# Mutating a nanobody against a Comamonas DUF4375 protein

The starting design was a nanobody (VHH) that sat against a mostly helical face of its target, a DUF4375 domain-containing protein from Comamonas. All structures and outcomes here were computed rather than measured, so real binding may differ.

Target sequence: MTAENSLPEDAVSHEELLDLGARLQQALKNRADPQQPVSQAVTDVMLAAFIARNLHQGGFAQLFFNAQGGYLREMADMLQNVNARNTLNLYERAVRVCLADKPGYQSFLASDFVSDSALKNALHEVSLDYFASGLQFELEAAAQLRLVCQQARIWLRQHSCL

Starting nanobody: QVQLVESGGGLVQAGGSLRLSCAASGRTKNIALMGWFRQAPGKERESVAAIRLKSGITHYADSVKGRFTISRDNSKNTVYLQMNSLKPEDTAVYYCAALGMYYGGGYRFYWYWGQGTQVTVSS

This is the structural model for those sequences.
């Protein structure tokens, strides 16, 4: 059971966001031309779903491990676009943890994730601050994220028979 | 797997104090964080205070800093919220929450919630 029992009716829930992200990913895989540009709204929803899933699963350590060094700027840009300022501040602190120990970061990305490391532990401290402050990215971004999700649903209808 | 039971809510005059308790039972060894959220009628649930169980590091919402204190008794798996200088704006249902961190084959974060206890602050 999530902490969303008082969520407004038209807010984007965690489950709704992940479902939309998965549907967009499938629609992108089914495109006739994979070189065709996608809208910023689609990109932002897929990044938001990626962040939401990974923060829920294992905080910033899980997020960066699964990102494997990719999308760092794009994720920051999306967080700013949806006005998730507190989440963005902690995200950037987590990036600085990684940049302060580049060899440890590379070892962490190459690891099995389960083994302890000083870098993983430092990222867990940022994750605990995120949760202790009562942040939930989807709720912080709710109004703007809803608008972006609506735009992505329009794209999905235009590019999918689903 | 984890049950949270709140107690200590009630009716109090403005300027008064209350002490909330939250006892955790069940599989509590993986609980990393416990804290309090509150929800007033027609408003979104908001964070009030939290404590990291191993380190003792605390966090407070700006609206309660200096008036509320969170503390722990790890031998009883219990956290407390001492609420002083209460204001009518503090009227809400207060929920205890706990974050479990589970490492089998990857992380699993899981939130546990109490049923809530009413705090009412009269003028």
């Amino acid at each position: 059971m999530t902490a969303e029992n008082s969520l407004p009716e038209d807010a984007v829930s965690h489950e709704e966001l992940l479902d939309l992200g998965a549907r967009l990913q499938q629609a992108l895989k089914n495109r006739a031309d994979p070189q065709q540009p996608v809208s910023q709204a689609v990109t932002d929803v897929m990044l938001a779903a990626f962040i939401a899933r990974n923060l829920h699963q294992g905080g910033f350590a899980q997020l960066f491990f699964n990102a494997q060094g990719g999308y760092l700027r794009e994720m920051a840009d999306m967080l700013q676009n949806v006005n998730a300022r507190n989440t963005l501040n902690l995200y950037e602190r987590a990036v600085r943890v990684c940049l302060a120990d580049k060899p440890g970061y590379q070892s962490f990305l190459a690891s099995d994730f389960v083994s302890d490391s000083a870098l993983k532990n430092a990222l867990h401290e940022v994750s605990l601050d995120y949760f202790a402050s009562g942040l939930q990215f989807e709720l912080e971004a709710a109004a703007q994220l809803r608008l972006v999700c609506q735009q992505a649903r329009i794209w999905l209808r235009q590019h999918s028979c689903l | 797997q984890v049950q949270l039971v709140e107690s200590g809510g009630g009716l109090v005059q403005a300027g008064g104090s209350l002490r909330l308790s939250c006892a955790a039972s069940g599989r509590t060894k993986n609980i990393a964080l416990m804290g309090w959220f509150r929800q007033a009628p027609g408003k979104e649930r908001e964070s009030v205070a939290a404590i990291r169980l191993k380190s003792g590091i605390t966090h407070y919402a700006d609206s309660v800093k200096g008036r509320f204190t969170i503390s722990r008794d790890n031998s009883k798996n219990t956290v407390y919220l001492q609420m002083n200088s209460l204001k009518p704006e503090d009227t809400a249902v207060y929920y205890c929450a706990a974050l479990g961190m589970y490492y089998g084959g990857g992380y699993r974060f899981y939130w546990y919630w109490g049923q809530g206890t009413q705090v009412t602050v009269s003028s």

Residues are numbered sequentially along each chain, without an antibody numbering scheme.

The nanobody's Leu33 (CDR1) and Leu99, Phe109 and Trp111 (CDR3) gathered around target Phe131, while Leu33, Ala50 and His59 covered target Ala132. In CDR2, Arg52 formed salt bridges with target Glu125 and Asp129. The backbones of nanobody Arg108 and Phe109 hydrogen-bonded to that of target Gln57, and a few framework residues made peripheral contacts.

## 1. R52L/L99H

The R52L/L99H variant's predicted grip on the target was far looser than the starting design's, and it had no reliable pose. Besides its salt bridges, nanobody Arg52 had hydrogen-bonded to the backbone of target Glu125 and leaned on Leu128. Leucine can supply neither charge nor side-chain hydrogen bonds. L99H also put a polar ring where leucine had met target Phe131, so either mutation could have been responsible.

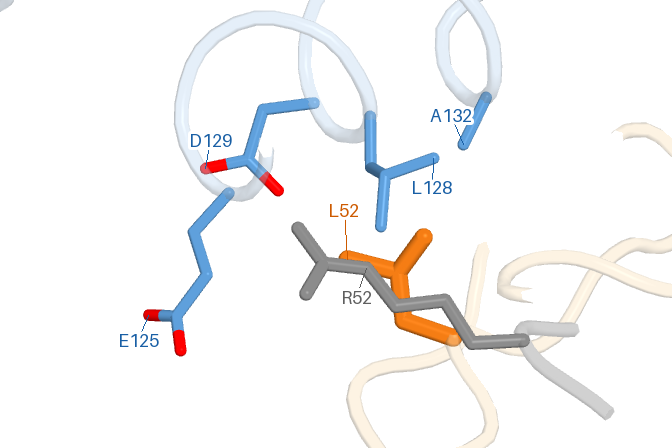
R52L beside target Glu125, Leu128, Asp129 and Ala132, with the old side chain in gray, the new one in orange and target residues in blue. Each close-up shows one of several predicted models, with close polar atoms joined by dashes; a bond that most other predictions lack is treated as absent in the text.

## 2. L33S/Y110R

The affinity of L33S/Y110R was estimated to be much lower than that of the running best. Nanobody Leu33 had rested against target Phe131 and Ala132, a nonpolar patch that a small, polar serine would cover poorly. Tyr110 in CDR3 had made no consistent target contact, but could have supported its loop. With no dependable pose, the two effects could not be separated.

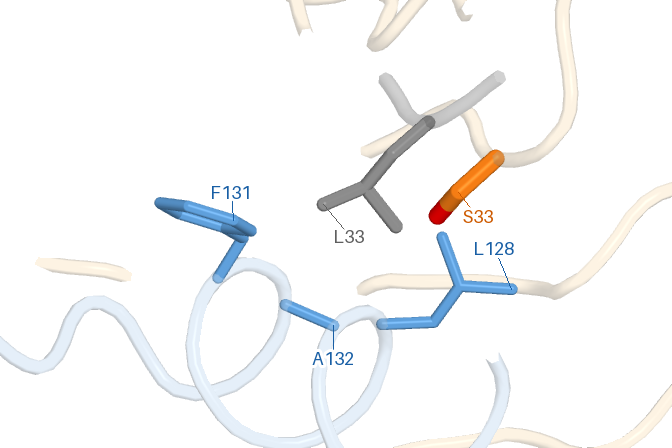
L33S with target Leu128, Phe131 and Ala132.

## 3. H59N/F109T

After H59N/F109T, the modelled interface was much less stable, and the nanobody could not be placed with confidence. Its Phe109 ring had spanned target Gln57, Gly58, Gly59 and Phe131. Glycines leave backbone exposed for a flat ring to lie on, and threonine is probably too short to do the same. Changing nanobody His59, which had touched target Ala132, may also have contributed.

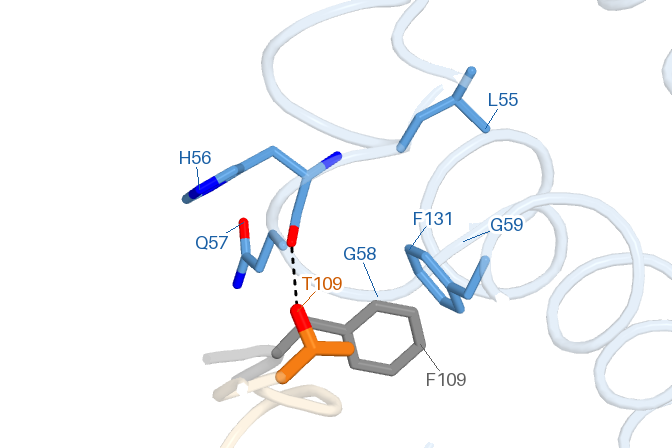
F109T with target Leu55, His56, Gln57, Gly58, Gly59 and Phe131.

## 4. G105P/W111R

With G105P/W111R, predicted binding improved over the running best. Nanobody Trp111 had touched only target Phe131. Arginine kept that contact, reached His56 and hydrogen-bonded to its backbone, a good use of a long side chain with a polar tip.

Position 105 made no steady target contact as either residue, although proline may have stiffened CDR3. Neither mutation was tested alone, and both were carried forward.

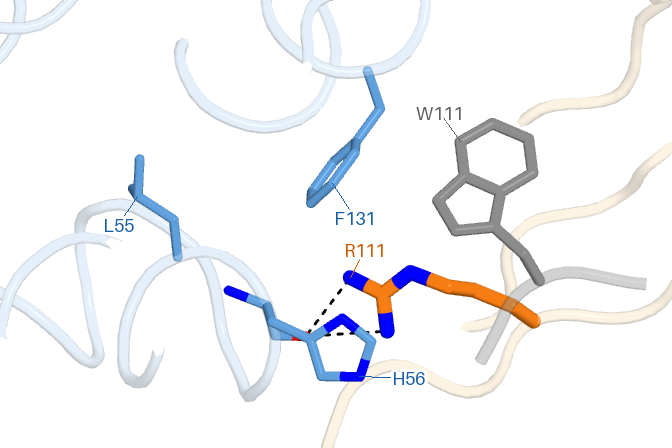
W111R with target Leu55, His56 and Phe131.

## 5. R52Y

Modelling R52Y suggested far poorer binding, with no trustworthy pose. Nanobody Arg52 had still been pairing with target Glu125 and Asp129 while lying against Leu128. Tyrosine offers bulk and a hydroxyl but no positive charge. Because this was a single mutation, it tied the loss to position 52, most likely through the missing salt bridges.

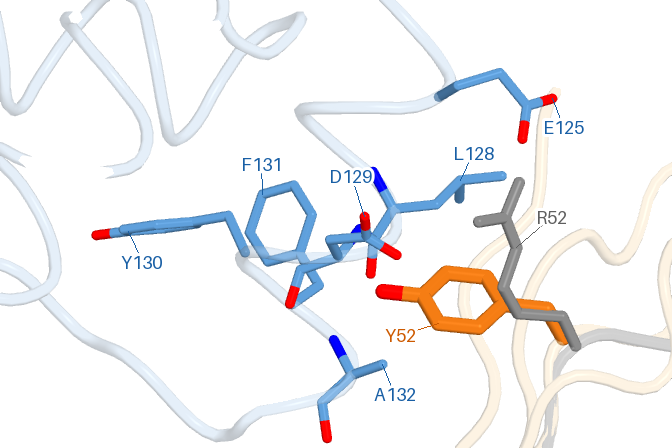
R52Y laid onto the earlier design's pose, with target Glu125, Leu128, Asp129, Tyr130, Phe131 and Ala132.

## 6. I57K/F109Y

The I57K/F109Y variant was predicted to hold the target far more loosely. In the running best, nanobody Phe109 lay among target Gly58, Gly59, His124, Ser127 and Phe131, while Ile57 in CDR2 had no regular target contact. Tyrosine added only a hydroxyl, whereas lysine added a charge near nanobody Arg52 in the same loop. No reliable pose emerged, and the old contacts did not reveal which change mattered.

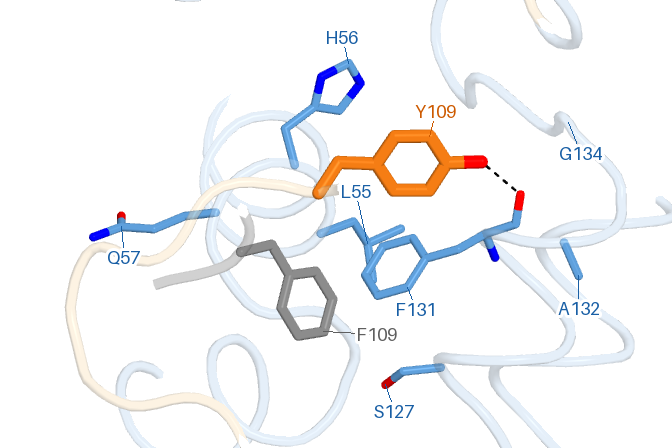
F109Y with target Leu55, His56, Gln57, Ser127, Phe131, Ala132 and Gly134.

## 7. L33K/H59T

The estimated affinity of L33K/H59T fell well below that of the running best, and its placement was uncertain. Lysine brought a charge to the nonpolar patch of target Phe131 and Ala132, where burying it would be costly. Nanobody His59 had by now been hydrogen-bonding to the backbone of target Ala132 and touching Ser133, which the shorter threonine might not reach. Both were plausible causes.

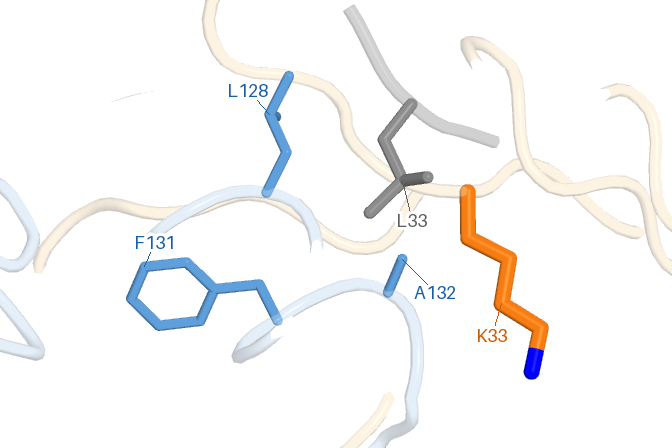
L33K with target Leu128, Phe131 and Ala132.

## 8. R52I/R111G

R52I/R111G left the computed interface much less stable, without a convincing pose. Isoleucine could not replace the salt bridges from nanobody Arg52 to target Glu125 and Asp129. Glycine removed the Arg111 side chain that had reached target His56 and Phe131. Two separate anchors probably went at once, so this candidate said little about their relative worth.

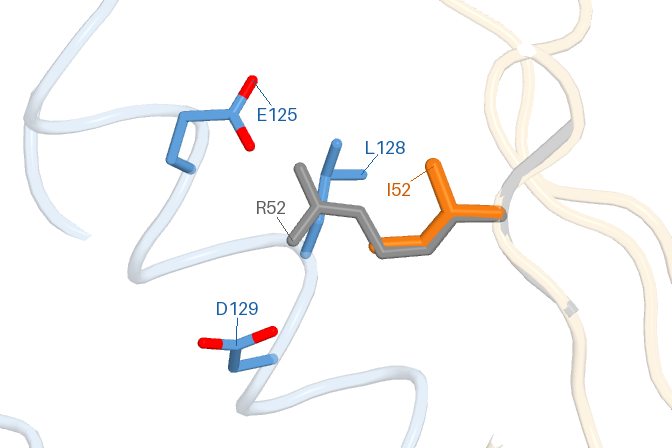
R52I laid onto the earlier design's pose, with target Glu125, Leu128 and Asp129.

## 9. L33D/F109I

For L33D/F109I, predicted binding deteriorated sharply, and no clear pose was found. Aspartate put a negative charge against target Phe131 and Ala132, on an already acidic helix. At nanobody position 109, branched isoleucine kept the hydrophobicity but lacked the flat ring that had stretched from target Gly58 to His124. Like the earlier Leu33 replacements, this one came paired, so its own cost remained unknown.

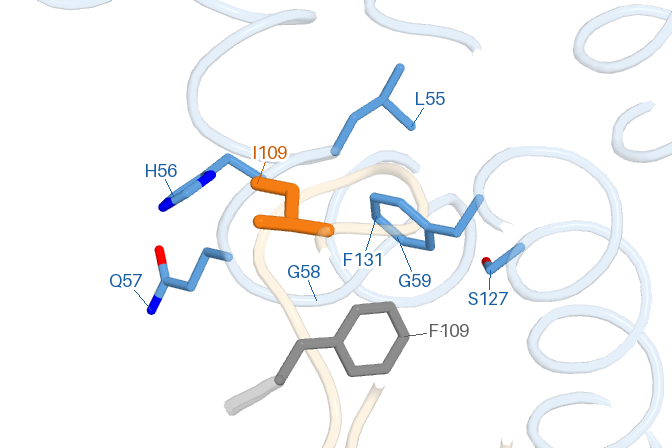
F109I laid onto the earlier design's pose, with target Leu55, His56, Gln57, Gly58, Gly59, Ser127 and Phe131.

## 10. R52K

The prediction for R52K pointed to better binding. Lysine preserved the salt bridges to target Glu125 and Asp129 and the contact with Leu128, supporting the idea that this site wanted a positive charge on a long stem.

Elsewhere, nanobody Arg108 gained contact with target Gln57, and Tyr103 lost contact with target His124. These shifts did not clearly explain why lysine came out ahead of arginine. R52K was carried forward.

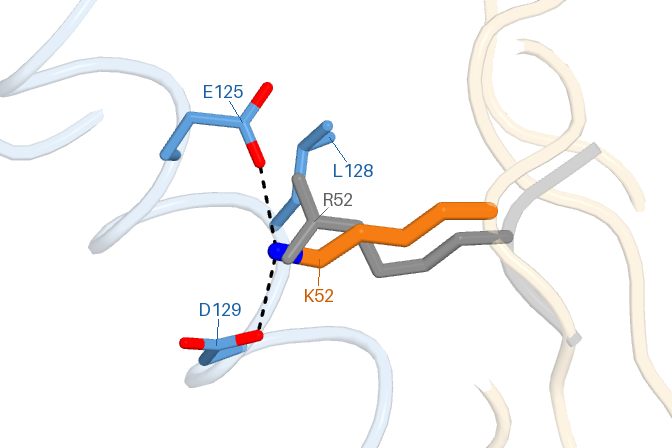
R52K with target Glu125, Leu128 and Asp129.

## 11. G35F

The G35F variant's expected grip was about as tight as before. Gly35, at the end of CDR1, had made no lasting target contact. Phenylalanine reached target Phe131 and Met1, and nanobody Arg111 and Trp113 also picked up Met1. Chain ends are often mobile, so contacts with the target's first residue may have been worth little. The mutation was not kept.

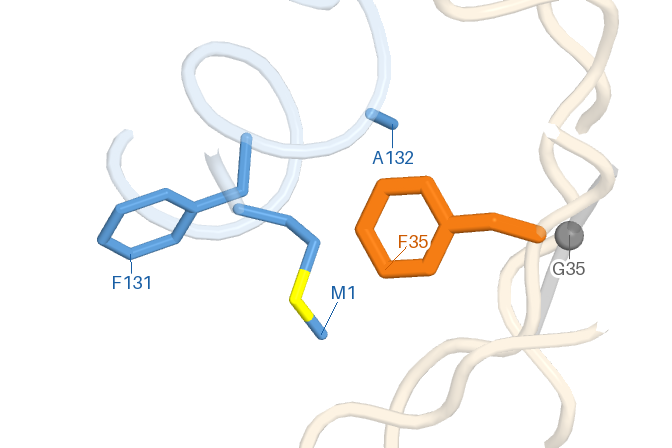
G35F with target Met1, Phe131 and Ala132.

## 12. M101L

The affinity of M101L was estimated to be close to that of the running best. Met101 in CDR3 had by this stage been resting on target His124, which the shorter leucine only grazed. Nanobody Arg108 also lost its packing against target Gln57. The position seemed to tolerate either hydrophobic side chain, and the running best stayed unchanged.

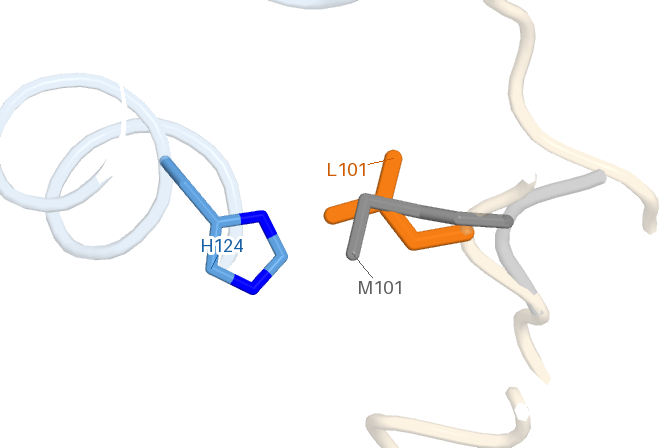
M101L with target His124.

## 13. M101L/F109Y

After M101L/F109Y, the interface was predicted to be more stable. Nanobody Tyr109 kept the backbone hydrogen bond to target Gln57 and the contacts with Gly58, His124, Ser127 and Phe131. It lost Gly59 in this model but added a hydrogen bond to His124, against which nanobody Leu101 now also settled.

Since M101L alone had been neutral, the tyrosine probably supplied the gain, perhaps with help from the leucine. That also cast suspicion on I57K in candidate 6, although the background had changed since then. Both mutations were carried forward.

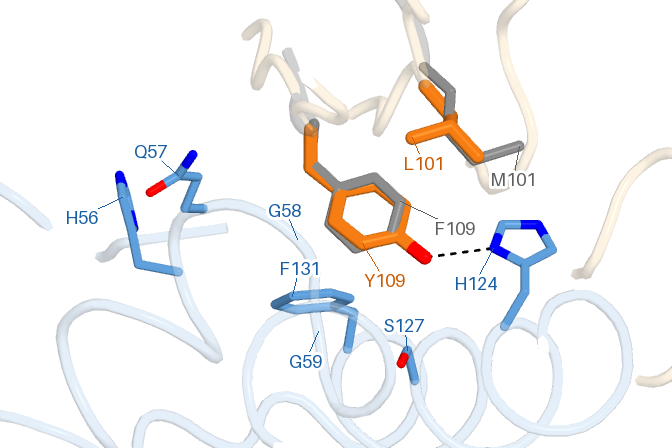
M101L/F109Y with target His56, Gln57, Gly58, Gly59, His124, Ser127 and Phe131.

## 14. L101G

With L101G, computed binding dropped steeply versus the running best, leaving no credible pose. Glycine removed the nanobody side chain that had covered target His124 and added flexibility to an already glycine-rich CDR3. Methionine and leucine had both worked here, so some hydrophobic bulk seemed necessary, whether for the contact itself or for the loop's shape.

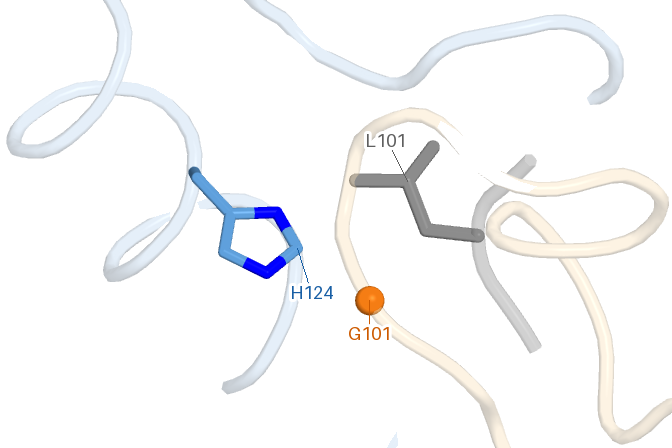
L101G with target His124.

## 15. Y103T

Modelling Y103T suggested better binding. Tyr103 in CDR3 had only brushed target Lys120, and threonine made similarly faint contact with target Val114. Nanobody framework residues Phe37 and Arg45 lost their contacts with target Gly134 and Ala3, respectively. The contacts did not explain the gain, though a smaller residue may have let the loop sit more comfortably. Y103T was carried forward.

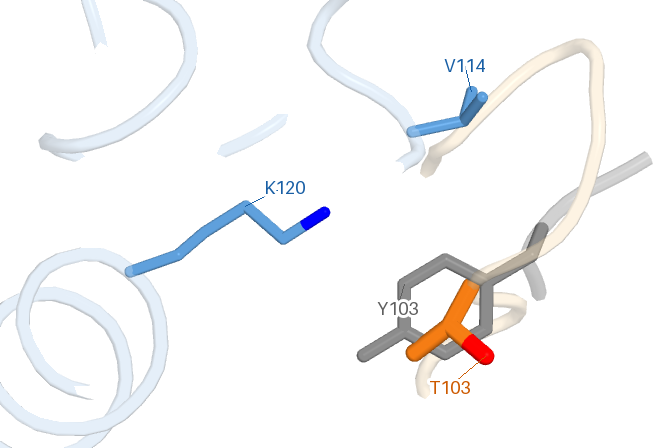
Y103T with target Val114 and Lys120.

## 16. K52Y

The K52Y variant's predicted hold on the target was far weaker, and its pose was unreliable. Nanobody Lys52 had paired with target Glu125 and Asp129 and lain along Leu128. The result echoed R52Y, suggesting that the intervening CDR3 changes had not made the positive charge dispensable.

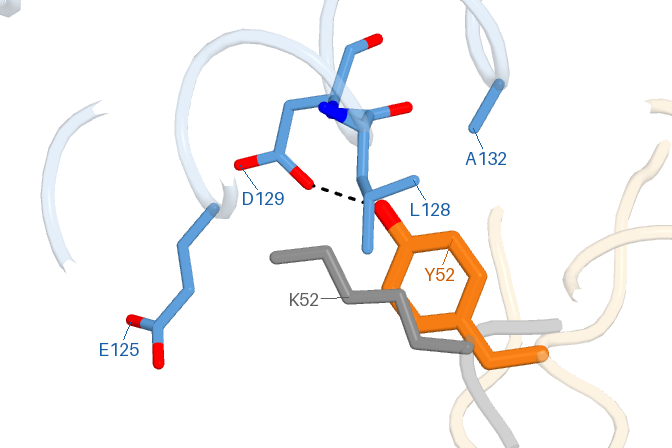
K52Y with target Glu125, Leu128, Asp129 and Ala132.

## 17. K52Y/G100R

The affinity of K52Y/G100R was estimated to be far below that of the running best. This time there was a pose to inspect. Nanobody Tyr52 touched target Leu128 and Ala132 and hydrogen-bonded to Asp129, but the salt bridges were gone. Arg100 in CDR3, like the glycine before it, made no consistent target contact.

Nanobody Phe37 and Arg111 regained target Gly134 and Phe131, respectively, while His59 lost target Ala132 and Tyr107 lost target Gly58. A neutral hydrogen bond apparently could not stand in for the charge pairing, and an arginine added elsewhere did not rescue it.

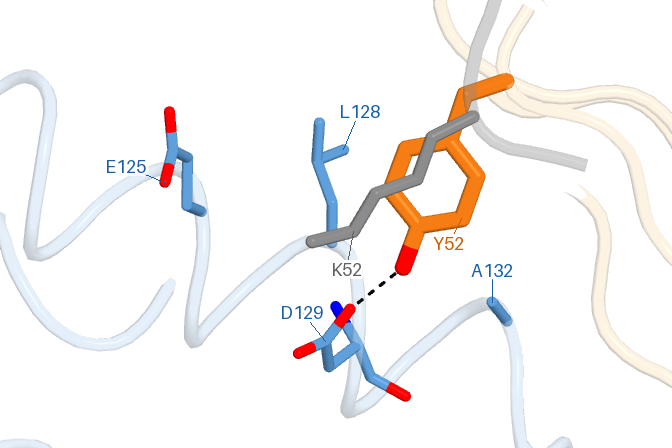
K52Y from the K52Y/G100R pair, with target Glu125, Leu128, Asp129 and Ala132.

## The final design

The best design overall was candidate 15, carrying R52K/M101L/Y103T/G105P/F109Y/W111R. It was predicted to bind far better than the starting nanobody, with a confidently modelled interface.

Final nanobody: QVQLVESGGGLVQAGGSLRLSCAASGRTKNIALMGWFRQAPGKERESVAAIKLKSGITHYADSVKGRFTISRDNSKNTVYLQMNSLKPEDTAVYYCAALGLYTGPGYRYYRYWGQGTQVTVSS

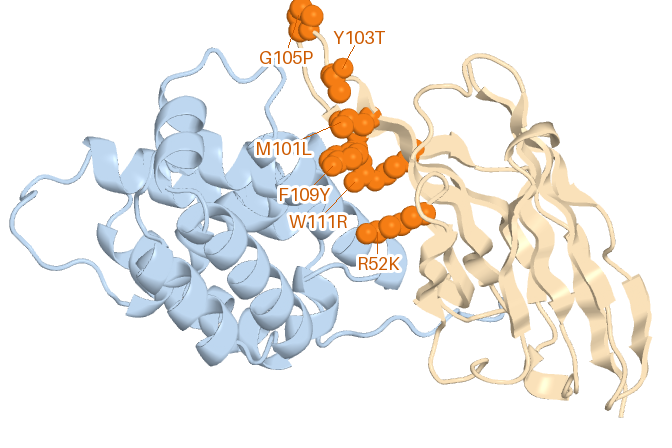
The whole final complex, with the target in pale blue, the nanobody in pale orange and side chains that differ from the start as orange spheres.

## What this target wants from a binder

Most clearly, the predictions favored a long, positively charged side chain at nanobody position 52, facing target Glu125 and Asp129 across Leu128. Lysine came out ahead of arginine, and every candidate with a neutral residue there fared much worse.

In CDR3, they favored an aromatic ring at 109, preferably tyrosine, lying against target Gly58 and Phe131 and hydrogen-bonding to His124, with its backbone paired to Gln57. Leucine or methionine at 101 covered target His124. Arginine at 111 reached the backbone of target His56, though its benefit was never separated from that of Pro105. Threonine was preferred to tyrosine at 103, for unclear reasons.

The predictions also favored keeping nanobody Leu33, Leu99 and His59 over target Phe131 and Ala132, although that evidence came only from paired mutations. They argued against losing the charge at 52 or putting glycine at 101 and, less directly, against polar or charged residues at 33 and nonaromatic ones at 109. Extra bulk at 35 added contacts without any predicted gain in binding.